A loop tryptophan, the first of an adjacent pair, was the most distinctive residue of this site on the signal recognition particle 19 kDa protein from Fervidicoccus. None of these minibinders was made or assayed; their structures and binding effects alike were computed.

Target: MESSRKFSGKKVVIYPSYLDSHLSRRMGRKVPLQLSIPKPSAREITLIAERLGLNPIVEQKKYPKRWWEDKERVVVGKVGSKRKTLLMIAAELKKSREQKASSEQ

Starting binder, the first incumbent: SEEEEREEFREGVLEFLDDYIDNAFDDEDADPREVAEQADYKLENIERKAGDEMPEDLRRKLRAIVRDFRREVRNNPGQDLESMKRFLRARLQ

Backbone model:
Amino acid sequence: MESSRKFSGKKVVIYPSYLDSHLSRRMGRKVPLQLSIPKPSAREITLIAERLGLNPIVEQKKYPKRWWEDKERVVVGKVGSKRKTLLMIAAELKKSREQKASSEQ
Amino acid sequence: SEEEEREEFREGVLEFLDDYIDNAFDDEDADPREVAEQADYKLENIERKAGDEMPEDLRRKLRAIVRDFRREVRNNPGQDLESMKRFLRARLQ
């Protein structure tokens, strides 16, 4: 059983839904709308966490084929608190999306 | 088979909920009342998306768990996060 309990105290588990601007907080978003982006991926979160030095690990969950929730999660090193770590990743991810969108134009 | 697919679905839902419980309270500032409302939404979403494929006994079990969890939070607003995780884990087994 590979639950997030083994990461308590040193790591933070980040689901893409936590950062998704298409979701309400009741639906699973954990950051302010202003710090969220549409449809974030585990890959994007991993790249941001690597840039921030948080040693990310991607974990794949074994859910049914037709599962609608996040099947991947990113485990990152904790900075201060879980809330602080999440907000740091959210801010950098949003900044990265905005820079990428400008470059592609 | 259809029976194997239903059992895989049940196991998947239970695994998802076990992971959800572990992570719902990993924010030190988690508000149990918000977590209870989110749990209610998660159950509604699972029922809606699964439709008639949801085993009836599983549906009843999950509704009872969420109802009992909401009552527990309402009646014990100062209860700590670990106690609430234990409450939910015990009922999912």

## Variant 1

Swapping binder glycine 12 to alanine in helix 1 and glutamate 37 to arginine in helix 2 ranked worse than the start. Neither design could be placed reliably on the target, so contacts offered no explanation.

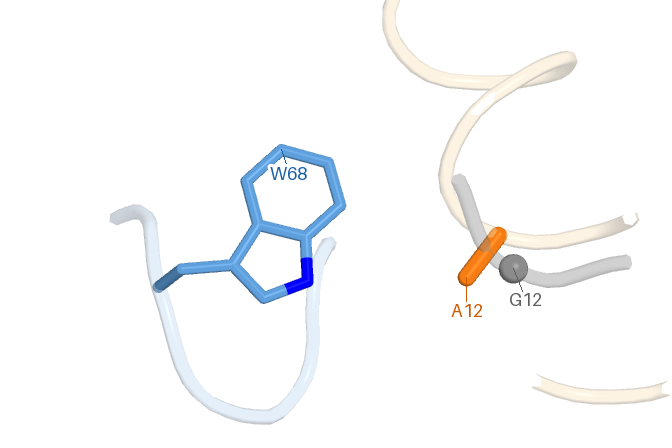
Glycine 12 to alanine near target Trp68, with the old side chain gray, the new orange and target residues blue. These views use one predicted model apiece and draw its polar contacts as dashes; the text counts only contacts that most of the models share.

## Variant 2

Glycine 12 to isoleucine, alone, was predicted to destabilize the complex. This added a branched hydrocarbon to helix 1, but the docking remained too uncertain to blame crowding.

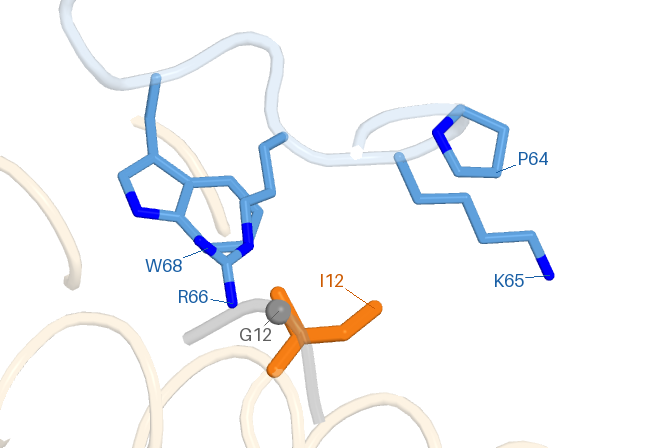
Glycine 12 to isoleucine, with target Pro64, Lys65, Arg66 and Trp68.

## Variant 3

With aspartate 27 to glutamine, the modelled interaction got weaker. Neutralizing this residue, in the loop after helix 1, left the binding arrangement unresolved.

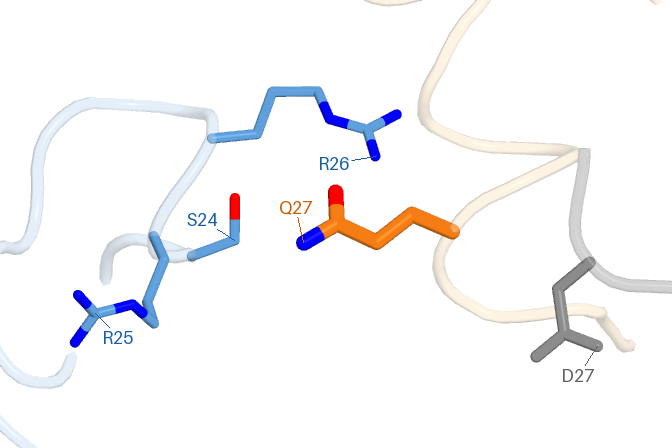
Aspartate 27 to glutamine, with target Ser24, Arg25 and Arg26.

## Variant 4

Asparagine 23 to aspartate, glutamate 37 to arginine and lysine 49 to asparagine together ranked worse. They redistributed charge along helices 1 and 2 without yielding an interpretable interface.

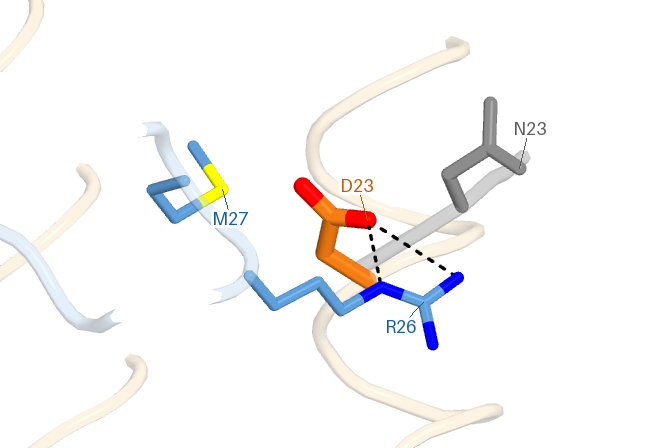
Asparagine 23 to aspartate, with target Arg26 and Met27.

## Variant 5

Combining phenylalanine 9 to leucine, aspartate 26 to tyrosine and aspartate 27 to glutamine weakened the modelled interaction. These swaps in helix 1 and the following loop gave no dependable placement, and the start remained the incumbent.

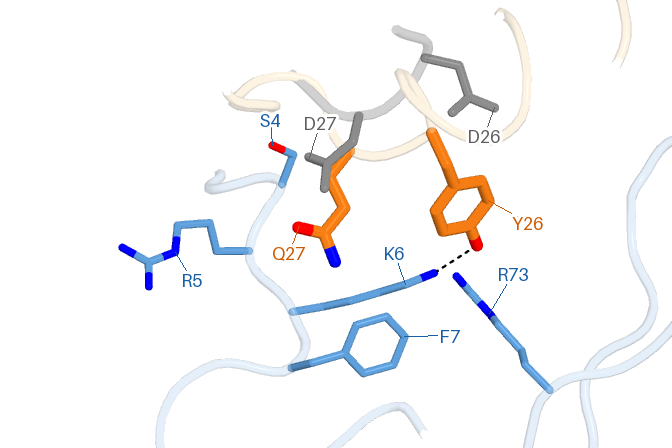
Aspartate 26 to tyrosine and aspartate 27 to glutamine, with target Ser4 through Phe7 and Arg73.

## Variant 6

Aspartate 27 to tyrosine with glutamate 37 to aspartate ranked better, and both were carried forward. The binder now docked credibly. Its Tyr27 nestled among target Tyr18, Lys30, Lys82, Arg83 and Leu86, while its Asp37 lay against target Arg26. An aromatic ring plausibly suited this pocket, where even the basic residues offered hydrocarbon stems, but neither swap was tried alone.

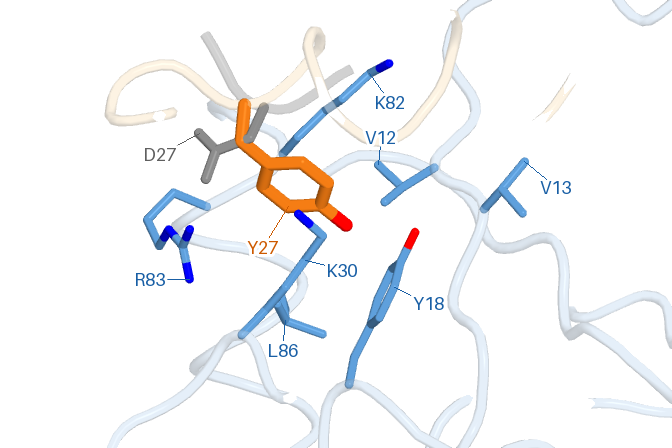
Aspartate 27 to tyrosine, with target Val12, Val13, Tyr18, Lys30, Lys82, Arg83 and Leu86.

## Variant 7

Glutamate 11 to tryptophan plus glutamate 28 to threonine was predicted to destabilize the complex. On helix 1, binder Glu11 had hydrogen-bonded to target Tyr63, which tryptophan only grazed. In the binder loop, Glu28 had bonded to the backbone of target Lys82 and Arg83; threonine scarcely reached Arg83. Losing these bonds may have outweighed adjustments at binder Tyr27, which traded target Arg83 for Val12 and Val13.

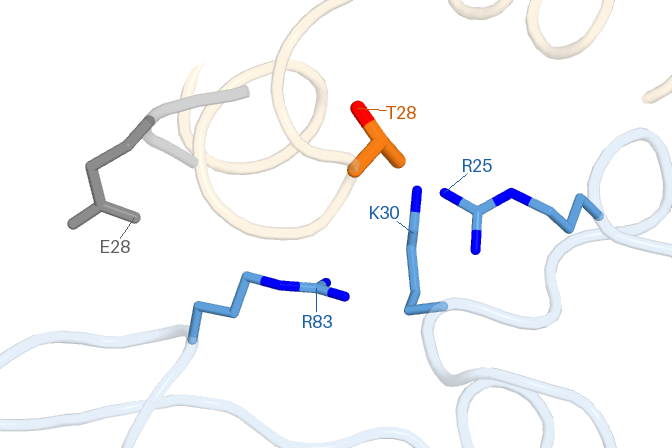
Glutamate 28 to threonine, with target Arg25, Lys30 and Arg83.

## Variant 8

Phenylalanine 16 to lysine ranked far worse. The helix 1 ring had rested against target Trp67, and with lysine the binder no longer had a well-defined position. A flexible, charged side chain was probably a poor partner for that aromatic surface.

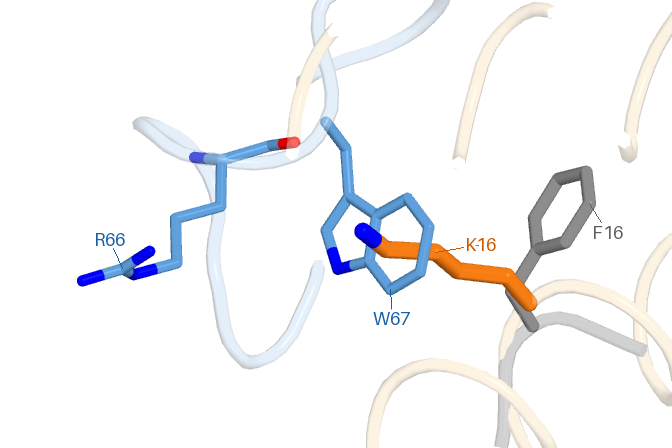
Phenylalanine 16 to lysine, with target Arg66 and Trp67.

## Variant 9

Glutamate 34 to leucine strengthened the modelled interaction and joined the incumbent. From helix 2, glutamate had merely brushed target Arg25, whereas leucine settled against it, suggesting that nonpolar contact was worth more here than opposite charge. Binder Tyr27 also gained contact with target Val12 and a hydrogen bond to the target's Val13 backbone.

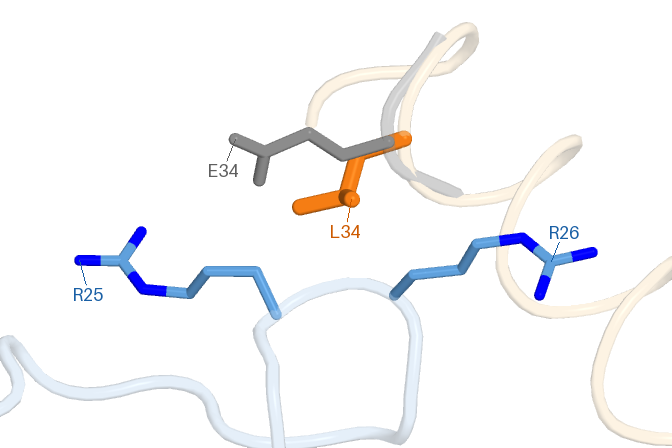
Glutamate 34 to leucine, with target Arg25 and Arg26.

## Variant 10

Lysine 49 to aspartate, in helix 2, was predicted to stabilize the complex and was kept. Lysine had leaned on target Trp67; aspartate hydrogen-bonded to it and touched Trp68 too. An acid may also have suited nearby target Arg66. Elsewhere, the backbone of binder Asp26 gained a hydrogen bond to target Lys82, while binder Asn45 lost one to target Glu69.

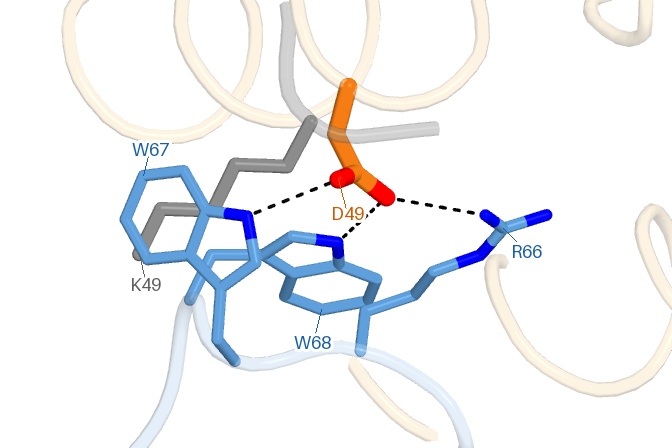
Lysine 49 to aspartate, with target Arg66, Trp67 and Trp68.

## Variant 11

Glutamate 11 to arginine left the ranking essentially unchanged, and the incumbent stood. Neither side chain held a lasting target contact in this background, consistent with a tolerated charge reversal, although binder Asp49 lost its hydrogen bond to target Trp67.

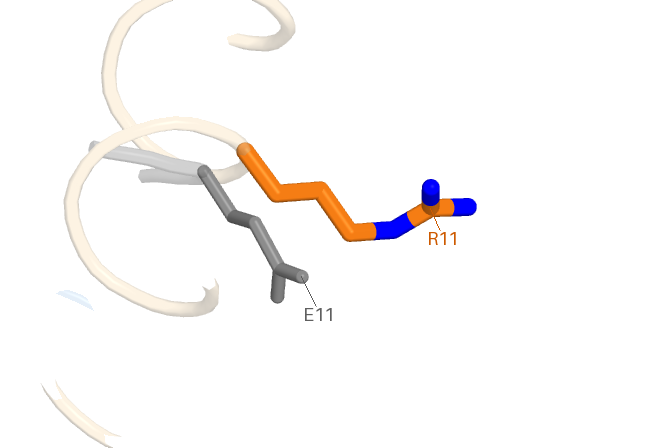
Glutamate 11 to arginine, with no target residue near enough to draw.

## Variant 12

Glutamate 11 to arginine, tyrosine 20 to phenylalanine and arginine 89 to glutamate together ranked better, giving a new incumbent. These positions in helices 1 and 4 made no persistent target contact before or after. Binder Ile46 moved from target Trp68 to Trp67, binder Glu28 lost its bond to the target's Lys82 backbone, and binder Asp40 lost its salt bridge to target Arg26. None of this clearly explained the gain.

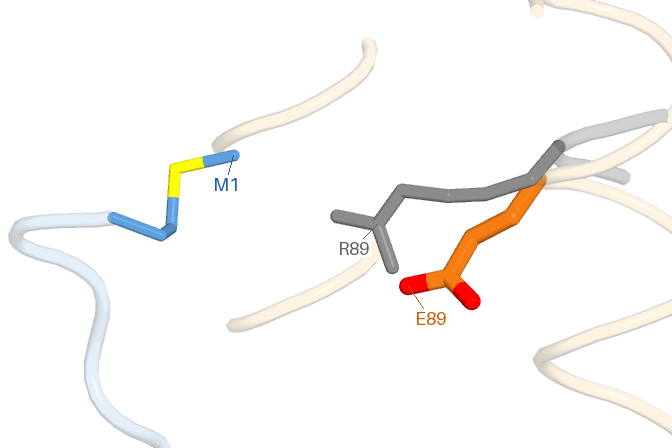
Arginine 89 to glutamate, with target Met1.

## Variant 13

With valine 13 to isoleucine, phenylalanine 16 to tyrosine and asparagine 23 to threonine, all in helix 1, the modelled interaction weakened. Binder position 13 stayed out of steady contact. Binder Phe16 had by now rested on target Trp68; tyrosine instead met target Tyr63 and hydrogen-bonded to Glu69. Threonine still touched target Tyr15 but lacked asparagine's hydrogen bond. Either loss could have mattered.

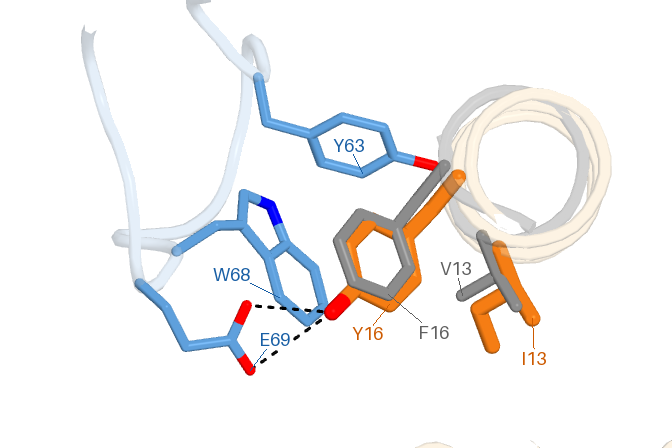
Phenylalanine 16 to tyrosine and valine 13 to isoleucine, with target Tyr63, Trp68 and Glu69.

## Variant 14

Glutamate 28 to glutamine, glutamate 44 to leucine and aspartate 49 to glutamine ranked far worse. Binder position 28 let go of target Lys82, and position 44, in helix 2, lost its salt bridge to target Arg26. Binder Gln49 bonded to the target's Trp67 backbone but left Arg66. Stripping acids from a basic site was a likely cause, though binder Asn23 also parted from target Tyr15.

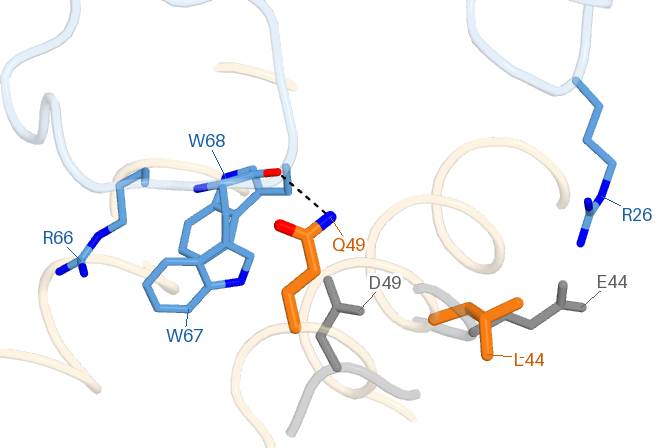
Aspartate 49 to glutamine and glutamate 44 to leucine, with target Arg26, Arg66, Trp67 and Trp68.

## Variant 15

Aspartate 22 to phenylalanine, in helix 1, was predicted to destabilize the complex. Its backbone hydrogen bond to target Ser4 gave way to a glancing contact, and the binder shifted. New contacts with target Lys62 and Tyr63 apparently failed to offset those lost between binder Phe9, Asp26 and Glu44 and target Trp67, Lys82 and Arg26, respectively.

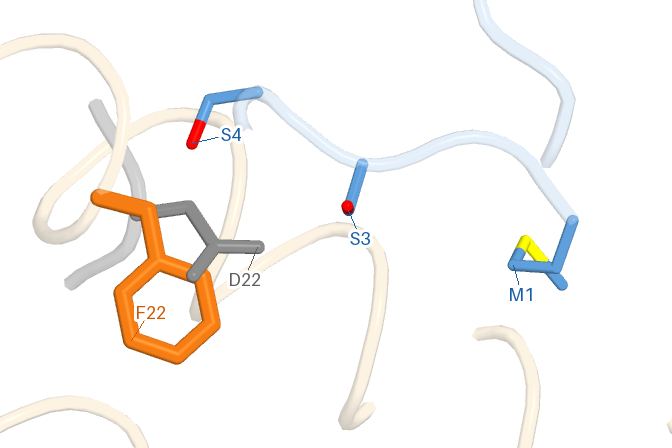
Aspartate 22 to phenylalanine, with target Met1, Ser3 and Ser4.

## Variant 16

Glutamate 28 to isoleucine, isoleucine 46 to methionine and aspartate 49 to asparagine made the modelled interaction far weaker. Binder position 28 moved from target Lys82 to Arg83. Methionine, on helix 2, reached both target tryptophans, but binder Asn49 lost target Arg66, and binder Asn23 again left target Tyr15. As in variant 14, lost negative charge was a plausible cause that was never isolated.

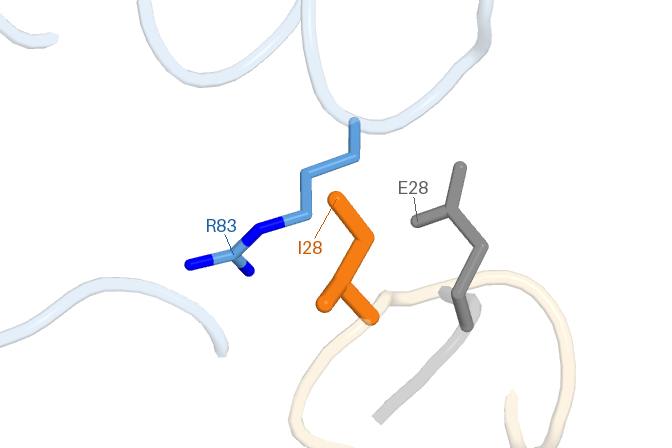
Glutamate 28 to isoleucine, with target Arg83.

## What the predictions favored

Variant 12 was the overall best, ranking far better than the start, with a confidently predicted interface. It carried Arg11, Phe20, Tyr27, Leu34, Asp37, Asp49 and Glu89.

Final binder: SEEEEREEFRRGVLEFLDDFIDNAFDYEDADPRLVADQADYKLENIERDAGDEMPEDLRRKLRAIVRDFRREVRNNPGQDLESMKRFLEARLQ

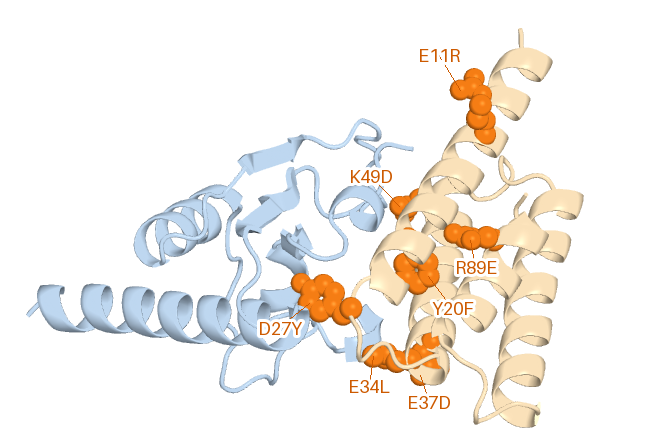
The whole final complex, target pale blue and binder pale orange, with side chains differing from the start as orange spheres.

The predictions favored aromatic anchors on the binder: Tyr27 in the pocket by target Tyr18 and Leu86, and Phe16, supported by Phe9 and Ile46, against the target's tryptophan pair. They also preferred leucine to glutamate at binder position 34, beside target Arg25.

Around these, the favored design set acids against target bases: Asp19 at Lys61, Asp26 and Glu28 at Lys82, Asp29 at Arg83, Asp37 and Glu44 at Arg26, and Asp49 at Arg66. Binder Asn23 supplied a hydrogen bond to target Tyr15. Of these polar residues, only Asp49 was introduced by a lone swap.

The binder changes to avoid, by these predictions, were lysine at position 16, a bulky ring at 22, and combinations that removed the acids at both 28 and 49.